User: Which surface of the target, a bacterial YCII-related domain-containing protein, does this 70-residue minibinder cover?

Target: MKYILMMAAPKAGFDTYRAWSKQDMQAHLAVLNGINKELTETGEFVATEGLDWPDQARLVRAGKDGAPITDGVFPESKEFLAGYWIVDVESPERAYEIAARISGAAGPGGTPLNMPIEVRRIMTGKPGELCLEGSDPQSRAEGGPQKRRRP

Starting binder: MSEEDRRFLENFEEVIEDILEEMPEYYDELKSDPKNKDATKSELLEAVYKGYWNPTLAQMLSQFIRILQS

Here is the predicted structure of the unmutated complex.
Amino acid sequence: MKYILMMAAPKAGFDTYRAWSKQDMQAHLAVLNGINKELTETGEFVATEGLDWPDQARLVRAGKDGAPITDGVFPESKEFLAGYWIVDVESPERAYEIAARISGAAGPGGTPLNMPIEVRRIMTGKPGELCLEGSDPQSRAEGGPQKRRRP
Amino acid sequence: MSEEDRRFLENFEEVIEDILEEMPEYYDELKSDPKNKDATKSELLEAVYKGYWNPTLAQMLSQFIRILQS
Repeated sequence: MKYILMMAAPKAGFDTYRAWSKQDMQAHLAVLNGINKELTETGEFVATEGLDWPDQARLVRAGKDGAPITDGVFPESKEFLAGYWIVDVESPERAYEIAARISGAAGPGGTPLNMPIEVRRIMTGKPGELCLEGSDPQSRAEGGPQKRRRP
Repeated sequence: MSEEDRRFLENFEEVIEDILEEMPEYYDELKSDPKNKDATKSELLEAVYKGYWNPTLAQMLSQFIRILQS
């Protein structure tokens, strides 16, 4: 099963690395490279990319003639995607483990950053596969729903 | 340019050089080609991109380029 692991931040968060020491940069990047190497060795690595600064971002819609309209406004609370991994794993729990290791990558002074990582399953091209190992509420709802109606 | 910017540029260049030394398959190939004796920053960054890429490195690279263009 393929998962996308997304690292996002508000605009102000994109300028954090300017103040890091050389040693802090090296330690952080070594953790991420080590994760990538391990995933490659296990066959779980698919892709990773980083995105440019959010001032490059545009909301684009089709105009009347199909021409792009690029003046859309982002919400004030918008967090922008900074980068992602795509992994191919045997279970959703494995995707969560990988995401937790990325989240815990060393920051300044070796302290884990604990960056939030959004984990989403990538839909397969085979219609039946999504129900085989997914958390189907009915197949897991053994006791059935209890009534919760009365305040 | 600010002192913080100049220090970041120097620190990041050193980080890239250290990364390349950890990638002997790219580093040896890059250094053994006579055309790469004077490899530019672009060529070094391309080698890193092929062998040592992640979202945080991309963000640091983006910041590096933005400072150089300001």

Expert: It covers a helical face and the adjoining strands. The binder's first helix runs along target R18, K22, M25 and Q26. Its third lies against target Y17, H28 and L29, reaching the strands at M7 and A82 to W85. All structures and outcomes here are computed estimates, not measurements.

User: In your view, is E4->W + L57->W + M60->F + Q63->F a gain or a loss for binding?

Expert: A large predicted loss, with no reliable pose, so the starting design remains the incumbent, the best so far. In it, binder L57 rests on target L29, M60 on target Y17, M25 and L29, and both E4 and Q63 touch target R18. Aromatic rings may overcrowd these sites, though no single mutation can be blamed.

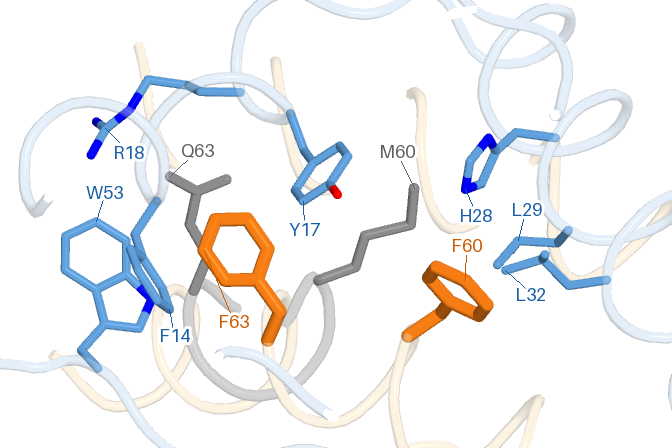
M60->F and Q63->F overlaid on the earlier pose near target Y17, R18 and L29, with old side chains gray, new ones orange and target residues blue. These views use one predicted model apiece and draw its polar contacts as dashes; the text counts only contacts that most of the models share.

User: Does D33->R + G51->A + T56->S + Q63->L favor or disfavor binding?

Expert: It favors binding in the model, and this mutant becomes the incumbent. In the third helix, S56 keeps threonine's hydrogen bond to target H28 and adds one to Y17, while giving up packing on Y17 and L29. Binder L63 trades glutamine's hydrogen bonds to target D15 and the R18 backbone for packing on Y17, still touching target R18 and W53. Leucine plausibly suits those aromatic neighbors. Binder R33 has no stable contact and A51 only grazes target N33, but the credit cannot be divided.

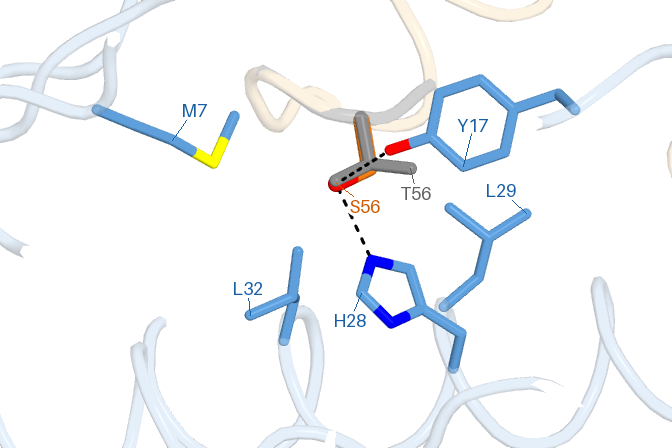
T56->S beside target Y17, H28 and L29.

User: E4->A + P55->N + S62->N + R66->E: keep or toss?

Expert: Toss; predicted binding is far worse, and no convincing pose emerges. Binder P55 normally nestles against target M7, G83, Y84 and W85, a largely nonpolar patch that asparagine may suit poorly. Binder R66 pairs with target D55, which glutamate would likely repel. The mutations also alter binder S62's hydrogen bond partner for target D52 and E4's packing on target R18, so the cause is unresolved.

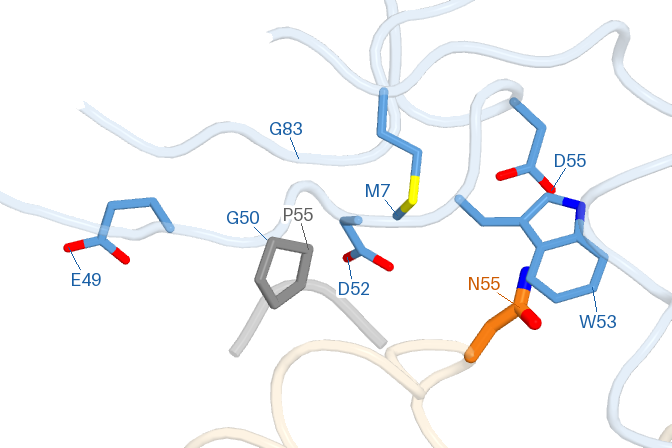
P55->N overlaid on the earlier pose near target M7, G50 and G83.

User: Would you keep K50->Q or drop it?

Expert: Drop it; computed binding suffers badly. Neither side chain, at this position in the second helix, holds a lasting target contact, although nearby binder W53 loses its hydrogen bond to target E49. Lysine might help position that loop, but the contacts do not explain so large a loss.

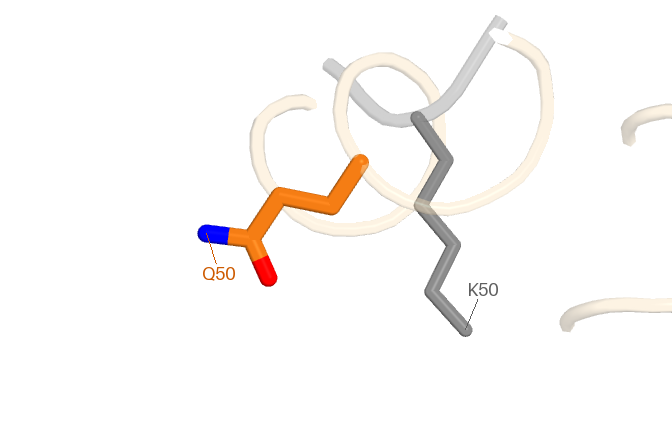
K50->Q, with no target residue close enough to draw.

User: Is F8->I + Q59->H + S62->F + R66->F a stronger binder?

Expert: No, it is predicted to be much weaker, with no dependable pose. In the incumbent, binder F8 packs on target Y17, R18 and M25, and Q59 hydrogen bonds to the backbone of target L51 and A82. Binder S62 and R66 engage target D52 and D55. Phenylalanines cannot supply those polar interactions with aspartates, which may be part of the cost.

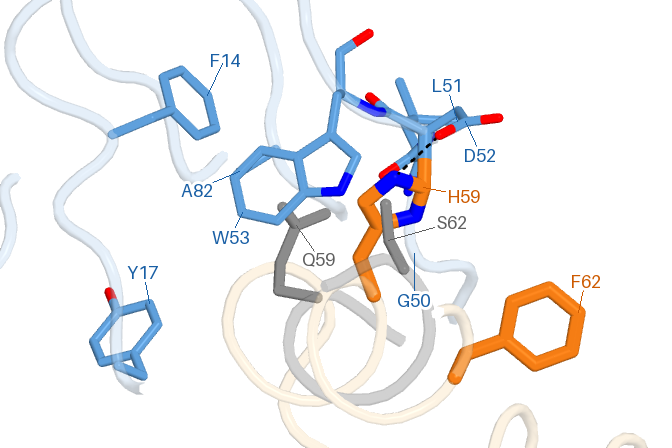
Q59->H and S62->F among target Y17, L51, D52 and A82.

User: Would you call F8->K a gain or a loss?

Expert: Seemingly a large loss, as the model cannot place the binder with confidence. This time the mutation stands alone. The first helix loses a ring that lies on target Y17, M25 and the stalk of R18. Lysine probably covers that greasy surface poorly, and it brings a positive charge beside an arginine.

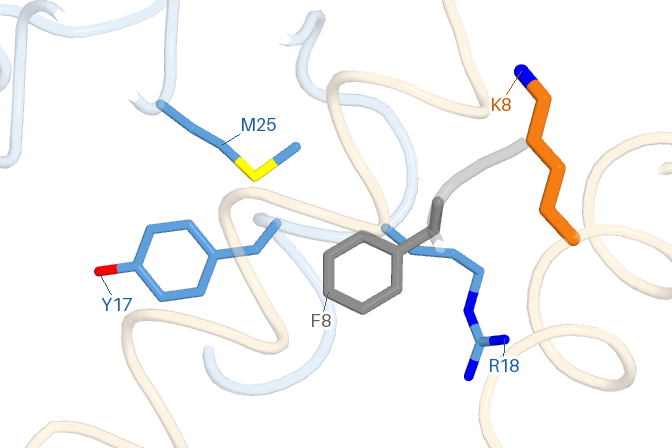
F8->K overlaid on the earlier pose beside target Y17, R18 and M25.

User: Does D5->N help or hinder binding?

Expert: It does neither in the prediction, so D5 stays. Its salt bridge from the first helix to target R18 becomes a hydrogen bond from asparagine. A neutral polar partner appears to be enough here.

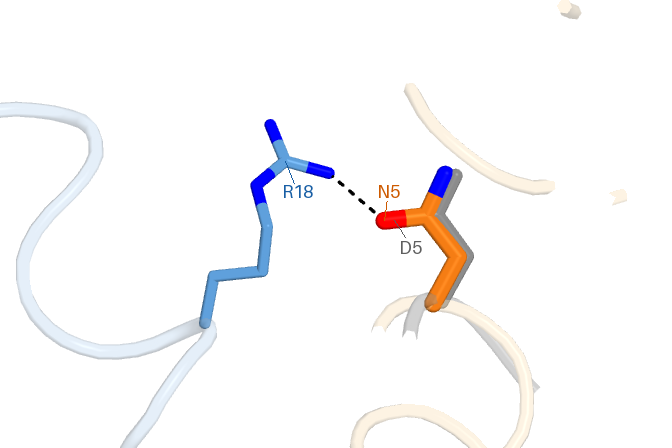
D5->N next to target R18.

User: Keep or toss M1->P + E22->Q + Y52->F + S56->T?

Expert: Toss; modelled binding worsens. Binder positions 1 and 22 have no persistent target contact before or after. Binder F52 retains packing on target N33 but leaves L29. Restoring T56 recovers packing on target Y17 and L29 at the expense of the hydrogen bond to Y17. That bond may matter, but this mutant does not isolate it.

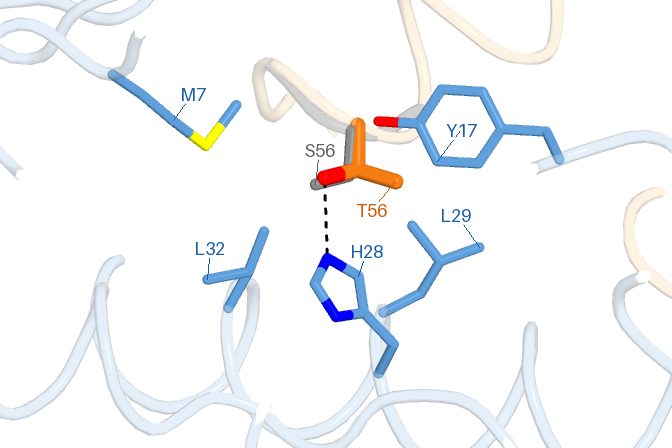
S56->T beside target Y17, H28 and L29.

User: And Y52->F alone, keep it or drop it?

Expert: Either way; predicted binding hardly shifts, and the incumbent keeps Y52. At the end of the second helix, the ring again stays on target N33 and lets go of L29. The hydroxyl seems dispensable, which suggests the previous loss involves the other mutations.

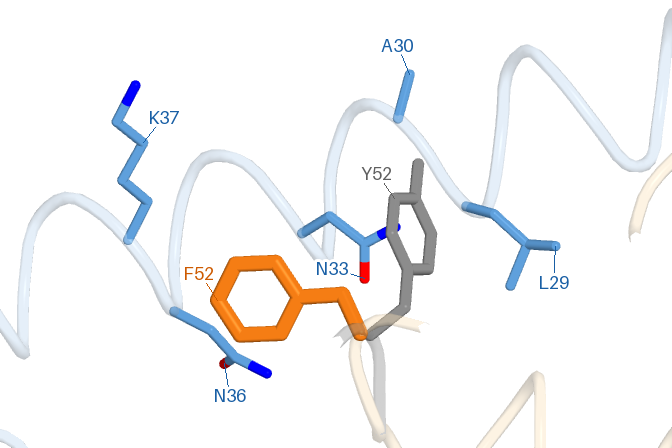
Y52->F near target L29, N33 and K37.

User: Is Q59->A a stronger binder?

Expert: No, it is expected to bind about as well, so Q59 remains. Alanine still touches target Y17 but gives up packing on F14 and A82 and the hydrogen bonds to the L51 and A82 backbone. Meanwhile, binder R66 gains a salt bridge to target D52, which may compensate. A well-connected side chain is not necessarily an essential one.

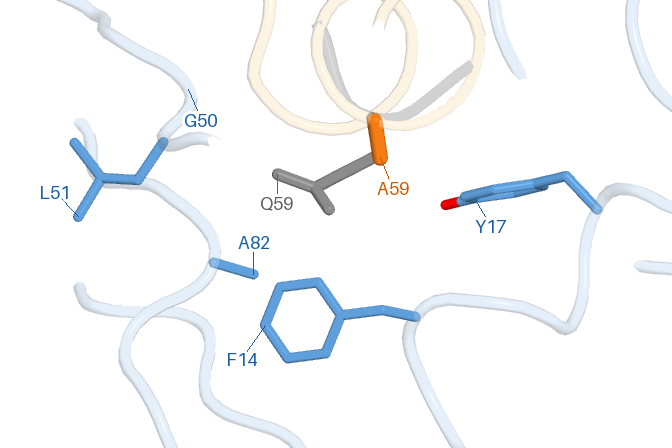
Q59->A among target F14, Y17, L51 and A82.

User: Is I19->L a gain or a loss, as you see it?

Expert: A predicted gain, making this mutant the incumbent. Isoleucine in the first helix merely brushes target L29, and leucine brushes N33 instead, so contacts say little. Leucine does not branch next to the backbone and may sit more comfortably in the helix.

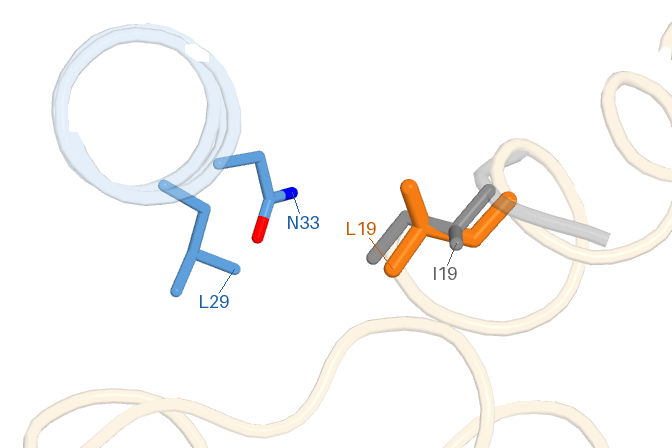
I19->L near target L29 and N33.

User: How does F8->Y + D18->I + L19->M + I67->V affect binding?

Expert: It strongly disfavors binding in the model, leaving no trustworthy pose. Binder D18 forms a salt bridge with target K22 and a hydrogen bond with Q26, neither of which isoleucine can make. Tyrosine adds a hydroxyl where F8 meets target Y17, R18 and M25. Binder I67, which leans on target R18, shrinks, and the lightly engaged L19 changes too. Any of these could contribute.

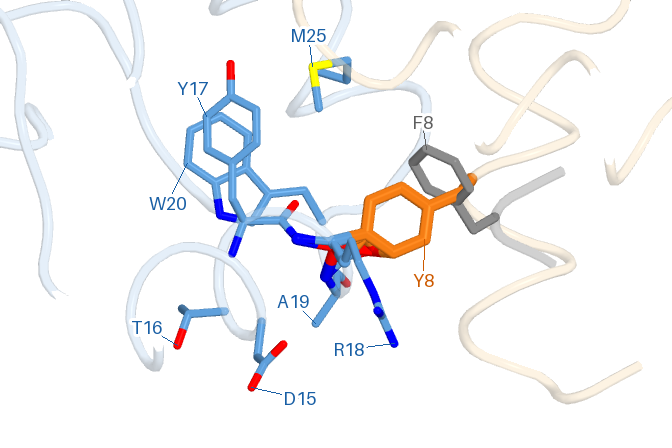
F8->Y near target Y17, R18 and M25.

User: L19->F: keep or toss?

Expert: Either; computed binding is essentially unchanged, and L19 stays. Phenylalanine packs on target L29, where leucine only skims N33. The position apparently has room for a ring, but the extra contact brings no clear benefit.

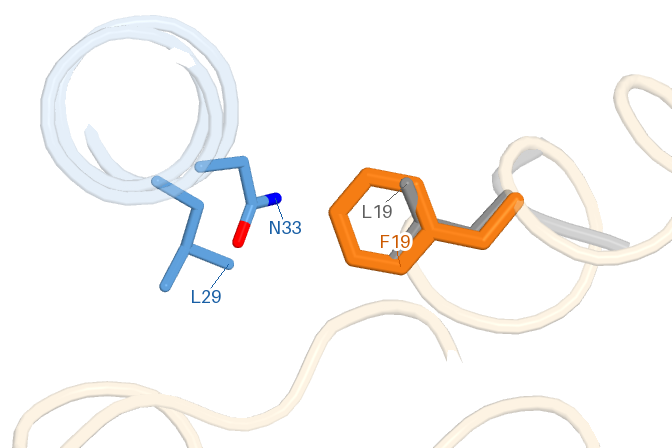
L19->F beside target L29 and N33.

User: With L19 in place, would you keep Y52->F?

Expert: It makes little difference to predicted binding, so Y52 stays. Both rings pack on target N33, and the hydroxyl again looks optional in this background.

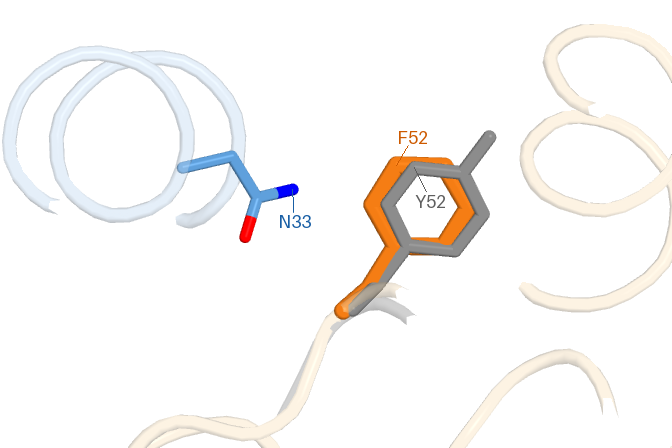
Y52->F against target N33.

User: Does A47->M make a stronger binder?

Expert: Yes, stronger by prediction, and it becomes the incumbent. Alanine in the second helix has no regular contact, whereas methionine reaches target T40. Elsewhere, binder Y26 now packs on target K37, binder R33 forms a salt bridge with target E41, and binder K50 makes a backbone hydrogen bond with target N36. The longer nonpolar side chain may settle this whole flank against the target helix.

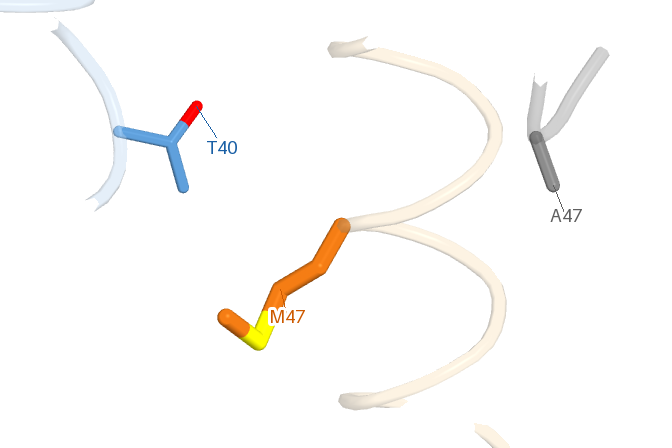
A47->M beside target T40, with the old binder overlaid on the new pose.

User: Is K50->R a gain or a loss?

Expert: A loss, according to the model, so K50 stays. Lysine now packs on target F45 as well as bonding with N36, while arginine holds no stable contact. Binder R33 also loses its salt bridge to target E41, and binder Y52 a hydrogen bond to target K37. Since both glutamine and arginine fare worse, lysine's shape may matter, and positive charge alone seems insufficient.

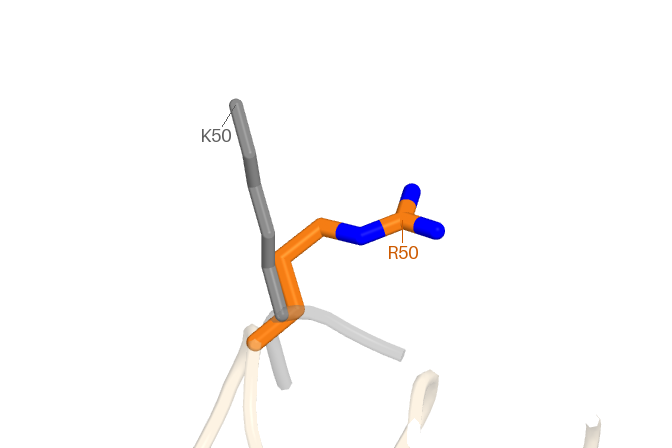
K50->R, with the old binder overlaid on the new pose and no target residue close enough to draw.

User: Which design comes out best overall?

Expert: The one carrying I19->L + D33->R + A47->M + G51->A + T56->S + Q63->L. It is predicted to bind far better than the start, with a confidently modelled interface.

Final binder: MSEEDRRFLENFEEVIEDLLEEMPEYYDELKSRPKNKDATKSELLEMVYKAYWNPSLAQMLSLFIRILQS

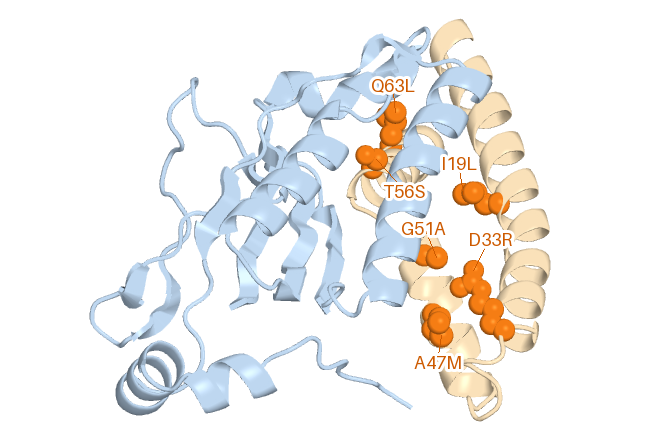
The whole final complex, with the target pale blue, the binder pale orange and side chains that differ from the start as orange spheres.

User: What does this target want from a binder?

Expert: The predictions favor nonpolar cover for target Y17, M25 and L29, supplied by binder F8, L57, M60 and L63, with P55 on the strands and S56 hydrogen bonding to target Y17 and H28. Around that core, binder E14 and D18 pair with target K22, and R66 with target D52 and D55. Of these binder positions, only 8 is tested alone.

Single mutations support leucine or phenylalanine at binder position 19, methionine at 47 to reach target T40, and lysine at 50. Asparagine at 5, phenylalanine at 52 and alanine at 59 look tolerated. The predictions argue against lysine at 8 and against glutamine or arginine at 50. With less certainty about the individual culprits, they also discourage crowding the third helix with aromatic rings or removing the partners of the target's charged residues.